The starting design was a helical minibinder of 92 residues, modelled against a bacterial biotin attachment protein, or possibly a single domain of it. All structures and outcomes described here were computed, and none was measured in an experiment.

Target sequence: MAEFTMVLPQYGMGMQDGEIVRWLKQPGDAVEEGENLVEVEAAKTTVEVPSPVSGTLLRIIAGEGETIDVREPIAVIETG

Starting sequence: SEEALEEAIERLRERYLKDFEPEILEAARRLLRRVFDRVRSIEDLRSPEIRRALYYAFYGEALGYSDEEVEQILSLEGGDEVLEIFEEVLRQ

Predicted starting complex, target first:
């Protein structure tokens, strides 16, 4: 089995960070590629961020209320 | 064709970047066009070289994953959804 580090994607050309609003999945949950895992607020918009891979959510790096820079780690997904 | 490329990009946006600004894919579009220009038939999408180029353009450039993470995605069984979108568009 392998660990995949999920990052915060850039939502817009001027976006530098986003705030974690709430996690829609919890450690231990199965997740599918394309399934929304977390709500993030950037600028005036709340968006849902989908998993880039299928697997099991191992741990949350960026907790609710944290502001995370784009392309920085937010969760670890176990694959394989 | 350019219409097929734009359809594929829109489907990628809808599945992975819904509610994102369309311009976020601008740099990736340039790379995706370069790959798309090399595809003569749907069988070319099965080429490891073409698959790799698509994944680096989308997961790397558009979504911001590192080379290591893109390689992990490429190694996953069943992680072919991006490829399937391009196949579907080309099959039309």
């Amino acid at each position: 089995m392998a660990e995949f580090t999920m990052v915060l994607p850039q939502y817009g050309m001027g976006m530098q960070d986003g705030e974690i609003v709430r996690w829609l999945k919890q450690p231990g949950d199965a997740v599918e590629e394309g399934e929304n895992l977390v709500e993030v607020e950037a600028a005036k918009t709340t968006v849902e961020v989908p998993s880039p891979v299928s697997g099991t959510l191992l741990r949350i790096i960026a907790g609710e209320g944290e502001t995370i820079d784009v392309r920085e780690p937010i969760a670890v997904i176990e694959t394989g | 064709s350019e219409e097929a490329l734009e359809e594929a990009i829109e489907r990628l946006r809808e599945r992975y970047l819904k509610d994102f600004e369309p311009e976020i894919l601008e740099a990736a579009r340039r790379l995706l066009r370069r790959v798309f220009d090399r595809v003569r038939s749907i069988e070319d999408l099965r080429s490891p070289e073409i698959r790799r180029a698509l994944y680096y353009a989308f997961y790397g450039e558009a979504l911001g994953y590192s080379d290591e993470e893109v390689e992990q995605i490429l190694s996953l069984e069943g992680g072919d959804e991006v490829l399937e979108i391009f196949e579907e568009v080309l099959r039309q």

The binder's loop from Asp19 to Glu21 and the start of helix 2 lay against the target's Pro9–Met13 loop and Val47. Binder Tyr65 and helix 5 covered the target strand around Phe4, and binder Leu76 rested on target Val53 and Thr79. Binder Arg15, Tyr16, Tyr59 and Glu81 surrounded target Glu33. Each step introduced binder mutations into the working design, the best so far, and was compared with it.

Step 1 introduced E2D, Y16F and E69Q, and computed binding went up sharply. In helix 1, Phe16 gave up the tyrosine's hydrogen bond to target Glu33 but packed against both Glu33 and Gly34. In helix 5, Gln69 stayed on target Phe4 and added a hydrogen bond to the Thr5 backbone, which an amide can donate and a carboxylate cannot. Position 2 lay outside the interface. Either contacting mutation may have contributed, and all three were kept.

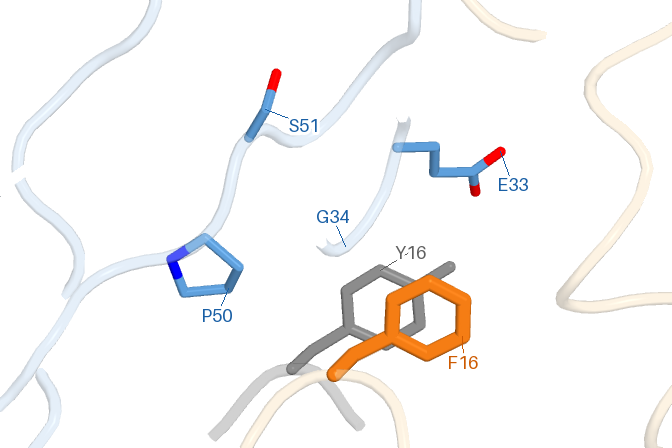
Y16F beside target Glu33, Gly34, Pro50 and Ser51, with the old side chain gray, the new one orange and target residues blue. These views use one predicted model apiece and draw its polar contacts as dashes; the description keeps to bonds found in a majority of the models.

Step 2, E61N with G79A, improved predicted binding. Position 61 had no lasting target contact, and Ala79, in a loop, only grazed target Glu33 and Val53. Nearby, however, the backbones of binder Gly78 and Asp80 formed hydrogen bonds to target Ser54 and Glu33, respectively. Alanine, less flexible than glycine, may have steadied this segment. The pair entered the working design.

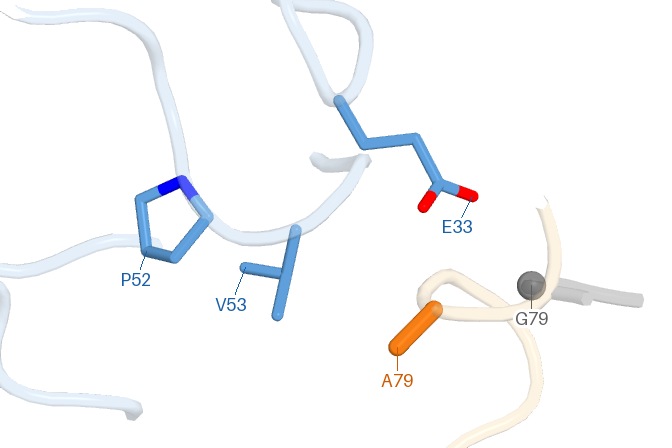
G79A near target Glu33, Pro52 and Val53.

In step 3, D19G, I24M and L76D were predicted to destabilize the complex severely. Gly19 lost the aspartate's packing on target Tyr11 and Val47 and its hydrogen bond to the Glu48 backbone. Met24 lay on target Tyr11 instead of Gly12 and Met13, and binder Glu21 lost its backbone bond to Tyr11. Asp76 bonded to the target's Ser54 backbone but left Thr79 and placed a charge against nonpolar Val53. The mutations were discarded.

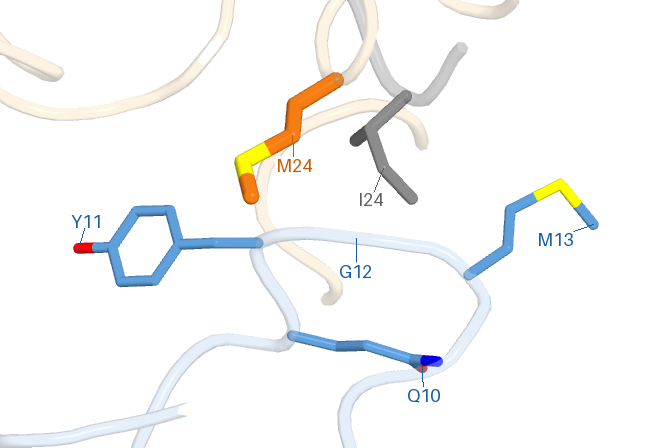
I24M with the target loop from Gln10 to Met13.

Step 4 combined L76M, A79L and E81D, and predicted binding was reduced. Met76 extended its packing to target Phe4, while Leu79 merely brushed Glu33. The backbone bonds from binder residues 80 and 81 to target Glu33 disappeared, as did that between binder Gly78 and target Ser54. Disturbance of this segment probably outweighed the added packing, and the working design stood.

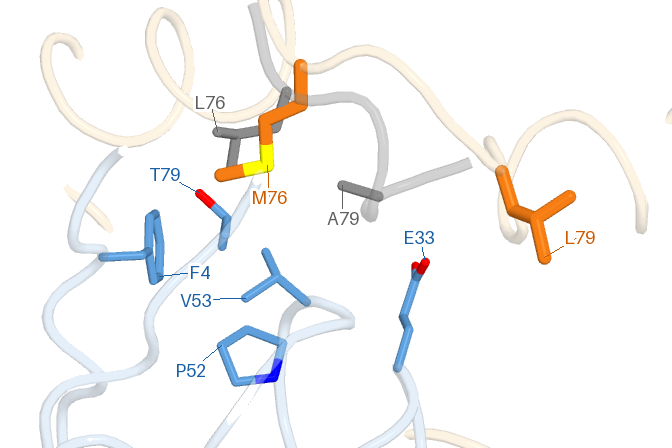
L76M and A79L among target Phe4, Glu33, Pro52, Val53 and Thr79.

Y65V and Q69Y, in step 5, were predicted to be highly damaging and were dropped. The variant could not be placed on the target with confidence, so its contacts are unknown. Binder Tyr65 had covered target Phe4, Met6, Val7 and Pro52 and bonded to the Val7 backbone. Valine is probably too short to span that surface, and Gln69's bond to target Thr5 was also put at risk.

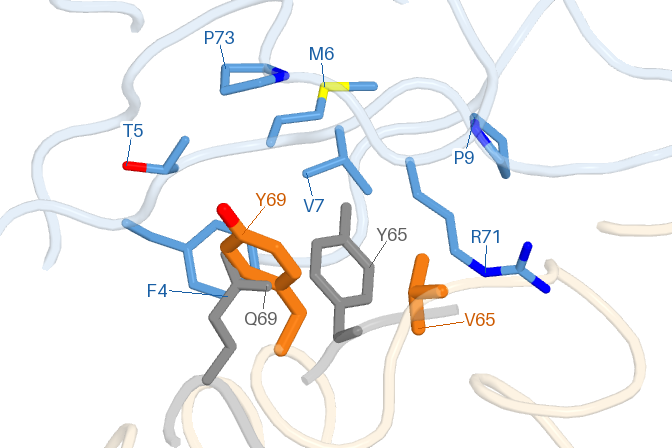
Y65V and Q69Y with target Phe4 to Val7, Pro9, Arg71 and Pro73.

With I24M and I73L in step 6, computed binding went up. This time Met24, in helix 2, retained target Gly12 and Met13 and also reached Gln10, as a long, flexible side chain might. Leu73 packed on target Phe4 just as isoleucine had, and binder Lys18 gained a salt bridge to target Glu48. Both mutations were carried forward, suggesting that Met24 alone had not caused the decline in step 3.

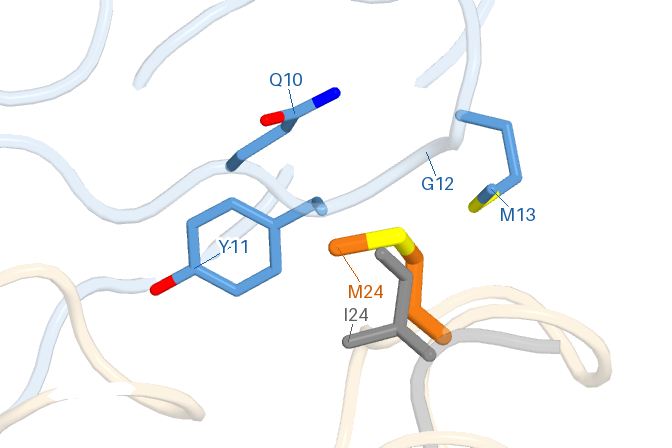
I24M alongside target Gln10, Tyr11, Gly12 and Met13.

Step 7 paired F20M with L73M, which was predicted to destabilize the complex. Met20 kept target Tyr11 but lost Pro9, against which an aromatic ring can stack well. The neighbouring binder residues Lys18 and Asp19 both released target Glu48, while Met73 remained on Phe4. The contacts pointed mainly to position 20, and neither mutation was retained.

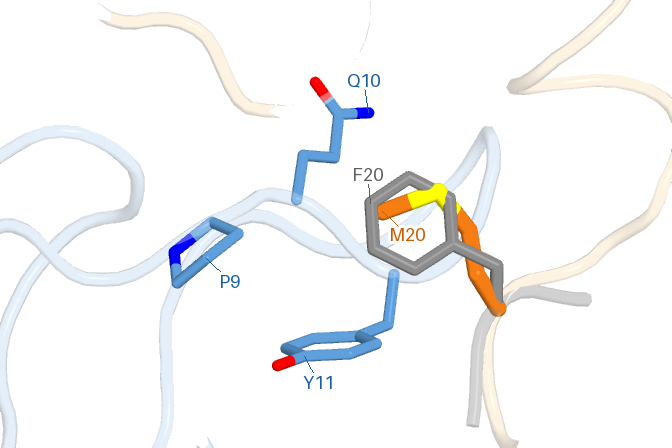
F20M facing target Pro9, Gln10 and Tyr11.

In step 8, R15N, L73M and A79K greatly reduced predicted binding. The short Asn15 no longer made arginine's hydrogen bond to the target's Glu33 backbone. Met73 again stayed on target Phe4, and Lys79 hardly met Glu33 despite its opposite charge. As with Leu79, binder Gly78 and Asp80 lost their backbone bonds, hinting that position 79 has little room. The set was rejected.

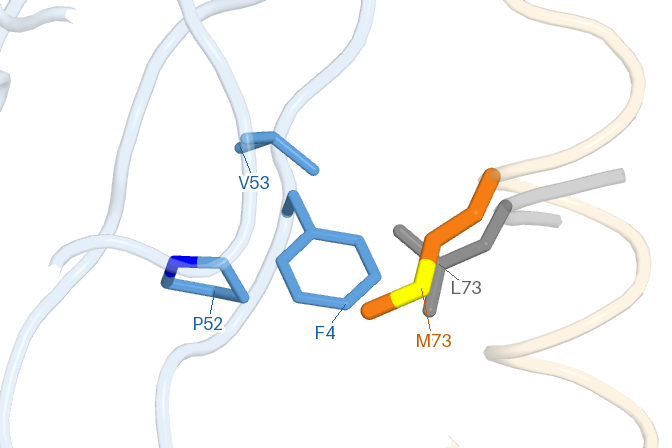
L73M near target Phe4, Pro52 and Val53.

Computed binding fell steeply in step 9, with Q69I and E81H, and both were set aside. No reliable binding mode emerged. Isoleucine cannot supply Gln69's side-chain bond to the target's Thr5 backbone, and His81 replaced a residue that packed on target Glu33. Removing the like-charge pairing there evidently did not compensate, though the cause remained uncertain.

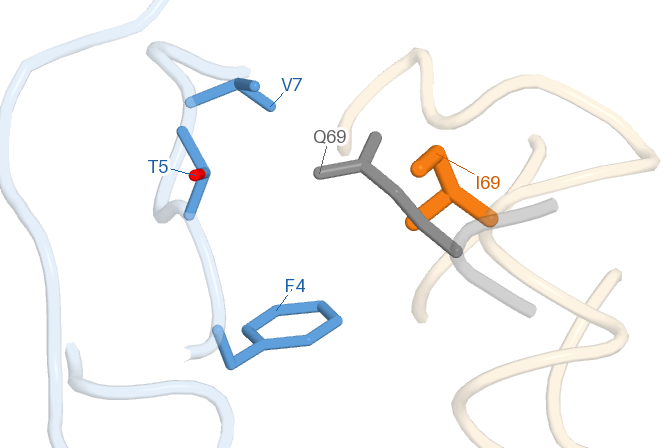
Q69I, laid onto the earlier design's pose, beside target Phe4, Thr5 and Val7.

Step 10 made M24I and L76F, a pair predicted to be strongly destabilizing. Ile24 contacted the whole target stretch from Gln10 to Met13, and Phe76 packed on Phe4 and Val53 as well as Thr79. Binder Lys18 and Asp19 lost their hold on target Glu48, but with packing broader at both mutated sites, the contacts did not readily explain so large a decline. Met24 and Leu76 stayed.

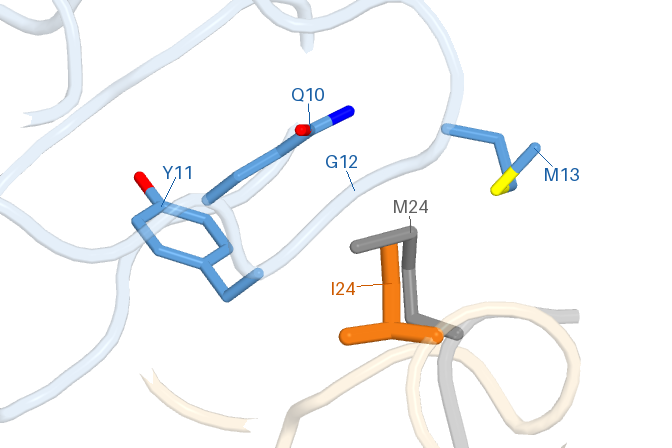
M24I against target Gln10 to Met13.

Y59I and L76R followed in step 11, and predicted binding was much reduced. In helix 4, Ile59 lost the tyrosine's hydrogen bond to target Glu33 and had no lasting contact. Arg76 left target Thr79 and only skimmed Val53 and Ser54, while binder Gly78 lost its bond to Ser54. Like Asp76, it may have been too polar for this patch. Neither was adopted.

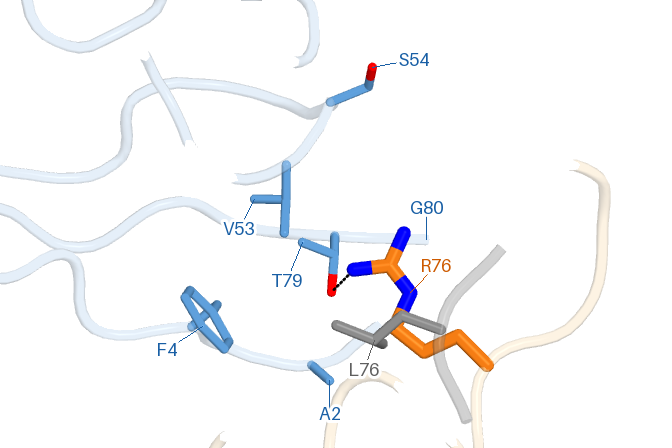
L76R amid target Ala2, Phe4, Val53, Ser54, Thr79 and Gly80.

In step 12, F16Y and F20Y sent computed binding far down. Tyr16 bonded to the target's Gly34 backbone and shifted its packing from Glu33 to Pro50. Tyr20 lost target Pro9, and binder Asp19 came away from Tyr11 and Glu48. The added hydroxyls may have displaced closely fitted rings, and both phenylalanines were retained.

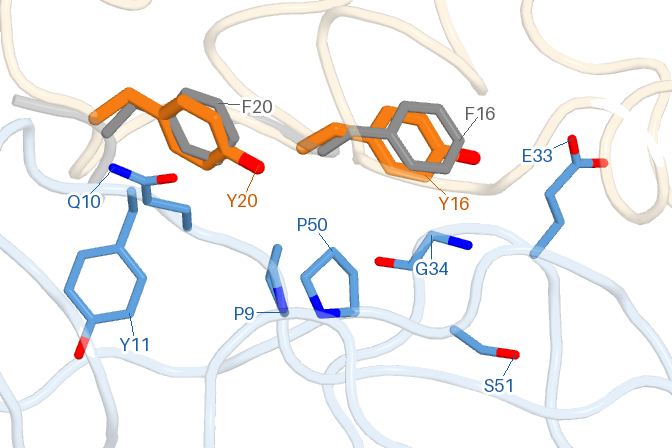
F16Y and F20Y with target Pro9 to Tyr11, Glu33, Gly34, Pro50 and Ser51.

Step 13, M24N with D80H, was predicted to be very damaging. Asn24 bonded to the target's Gln10 backbone and met Tyr11 but abandoned Gly12 and Met13, apparently a poor exchange for nonpolar coverage. At the start of helix 6, His80 lost the backbone bond to target Glu33, and binder Gly78 parted from Ser54. The working design was left unaltered.

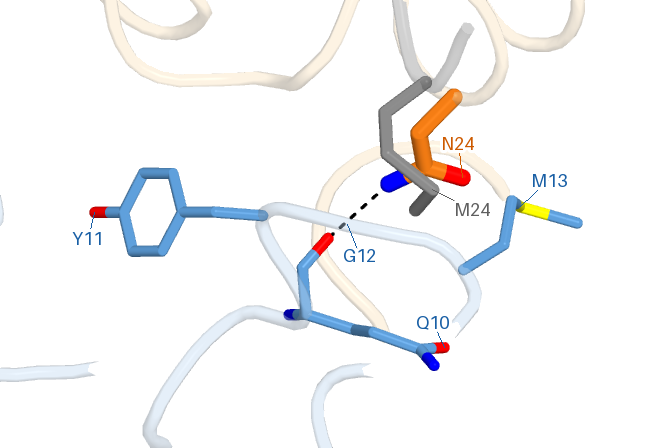
M24N next to target Gln10 to Met13.

Predicted binding declined with F20H and E23D in step 14. His20 kept target Tyr11 but, like methionine and tyrosine before it, lost Pro9. The shorter Asp23 still packed on target Met13, making the smaller, more polar ring the likelier cause. The pair was not taken forward.

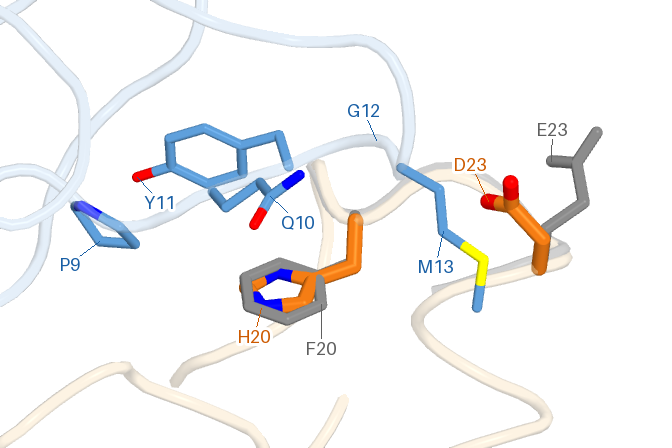
F20H and E23D along target Pro9 to Met13.

Step 15 introduced K18Y and G78N, and computed binding went down markedly. Tyr18 forfeited the salt bridge to target Glu48 and found no other lasting contact. Asn78 still bonded to the target's Ser54 backbone, but glycine's backbone-to-backbone pairing was gone, perhaps because it needs a conformation that glycine adopts most easily. Both were discarded.

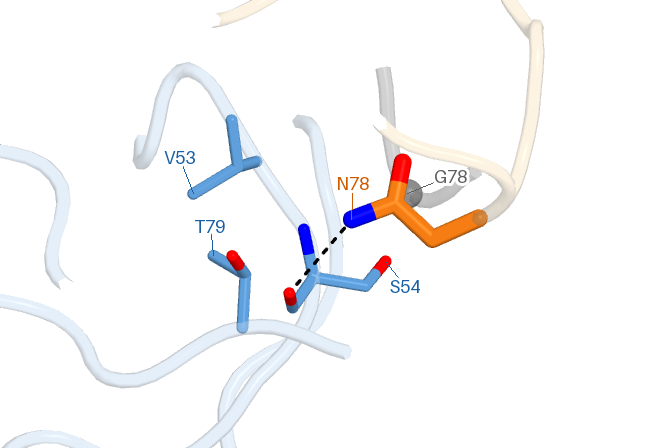
G78N beside target Val53, Ser54 and Thr79.

D80R and E87A, in step 16, were predicted to be advantageous and were kept. Arg80 preserved the backbone bond to target Glu33, and position 87 stayed clear of the target. No new contact explained the gain, though less negative charge may suit an acidic partner. Binder Lys18 lost its salt bridge to target Glu48, so that bridge appeared dispensable.

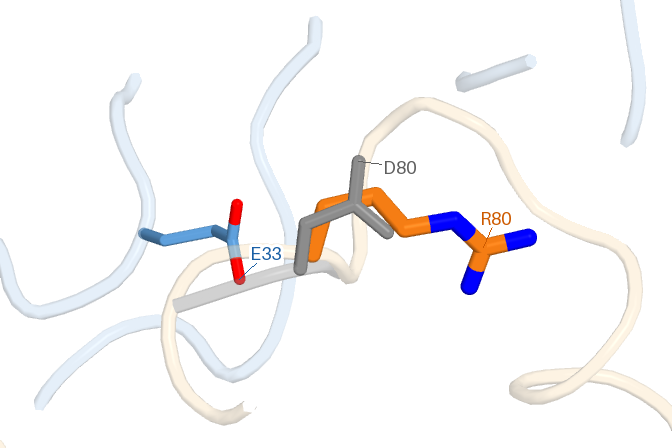
D80R near target Glu33.

The design from step 16 was the best overall, with a confidently modelled interface and predicted binding far above that of the start. It carried E2D, Y16F, I24M, E61N, E69Q, I73L, G79A, D80R and E87A.

Final sequence: SDEALEEAIERLRERFLKDFEPEMLEAARRLLRRVFDRVRSIEDLRSPEIRRALYYAFYGNALGYSDEQVEQLLSLEGAREVLEIFAEVLRQ

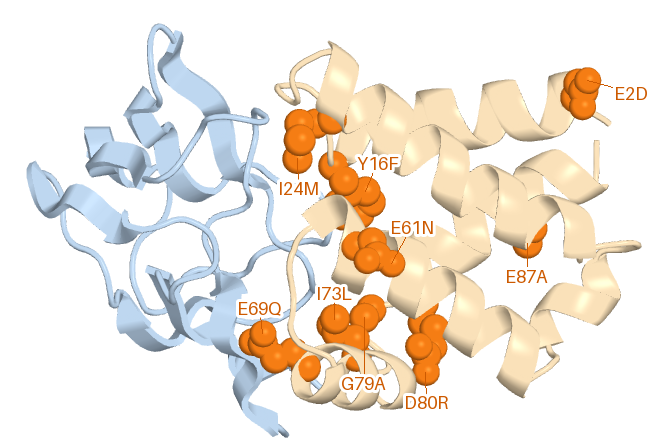
The final complex, with the target pale blue, the binder pale orange and side chains that differ from the start as orange spheres.

Because mutations always came in groups, individual preferences remain inferences. On the target strand around Phe4, the predictions favored a large aromatic residue at binder position 65, a hydrogen-bond donor at 69 and leucines at 73 and 76. On the target's Pro9–Met13 loop, they favored binder Phe20 bridging Pro9 and Tyr11, flanked by Asp19 and the backbone of Glu21, with a flexible nonpolar methionine at 24. Around target Glu33 and Ser54, they favored binder Arg15, Phe16, Gly78, a small residue at 79 and arginine at 80, with the backbones of 78, 80 and 81 placed for hydrogen bonding. They disfavored variants that put charge at binder position 76, bulk at 79, hydroxyls on the rings at 16 and 20, or shorter side chains at 15, 19 or 65. Extra packing was not enough when it came at the expense of existing backbone hydrogen bonds.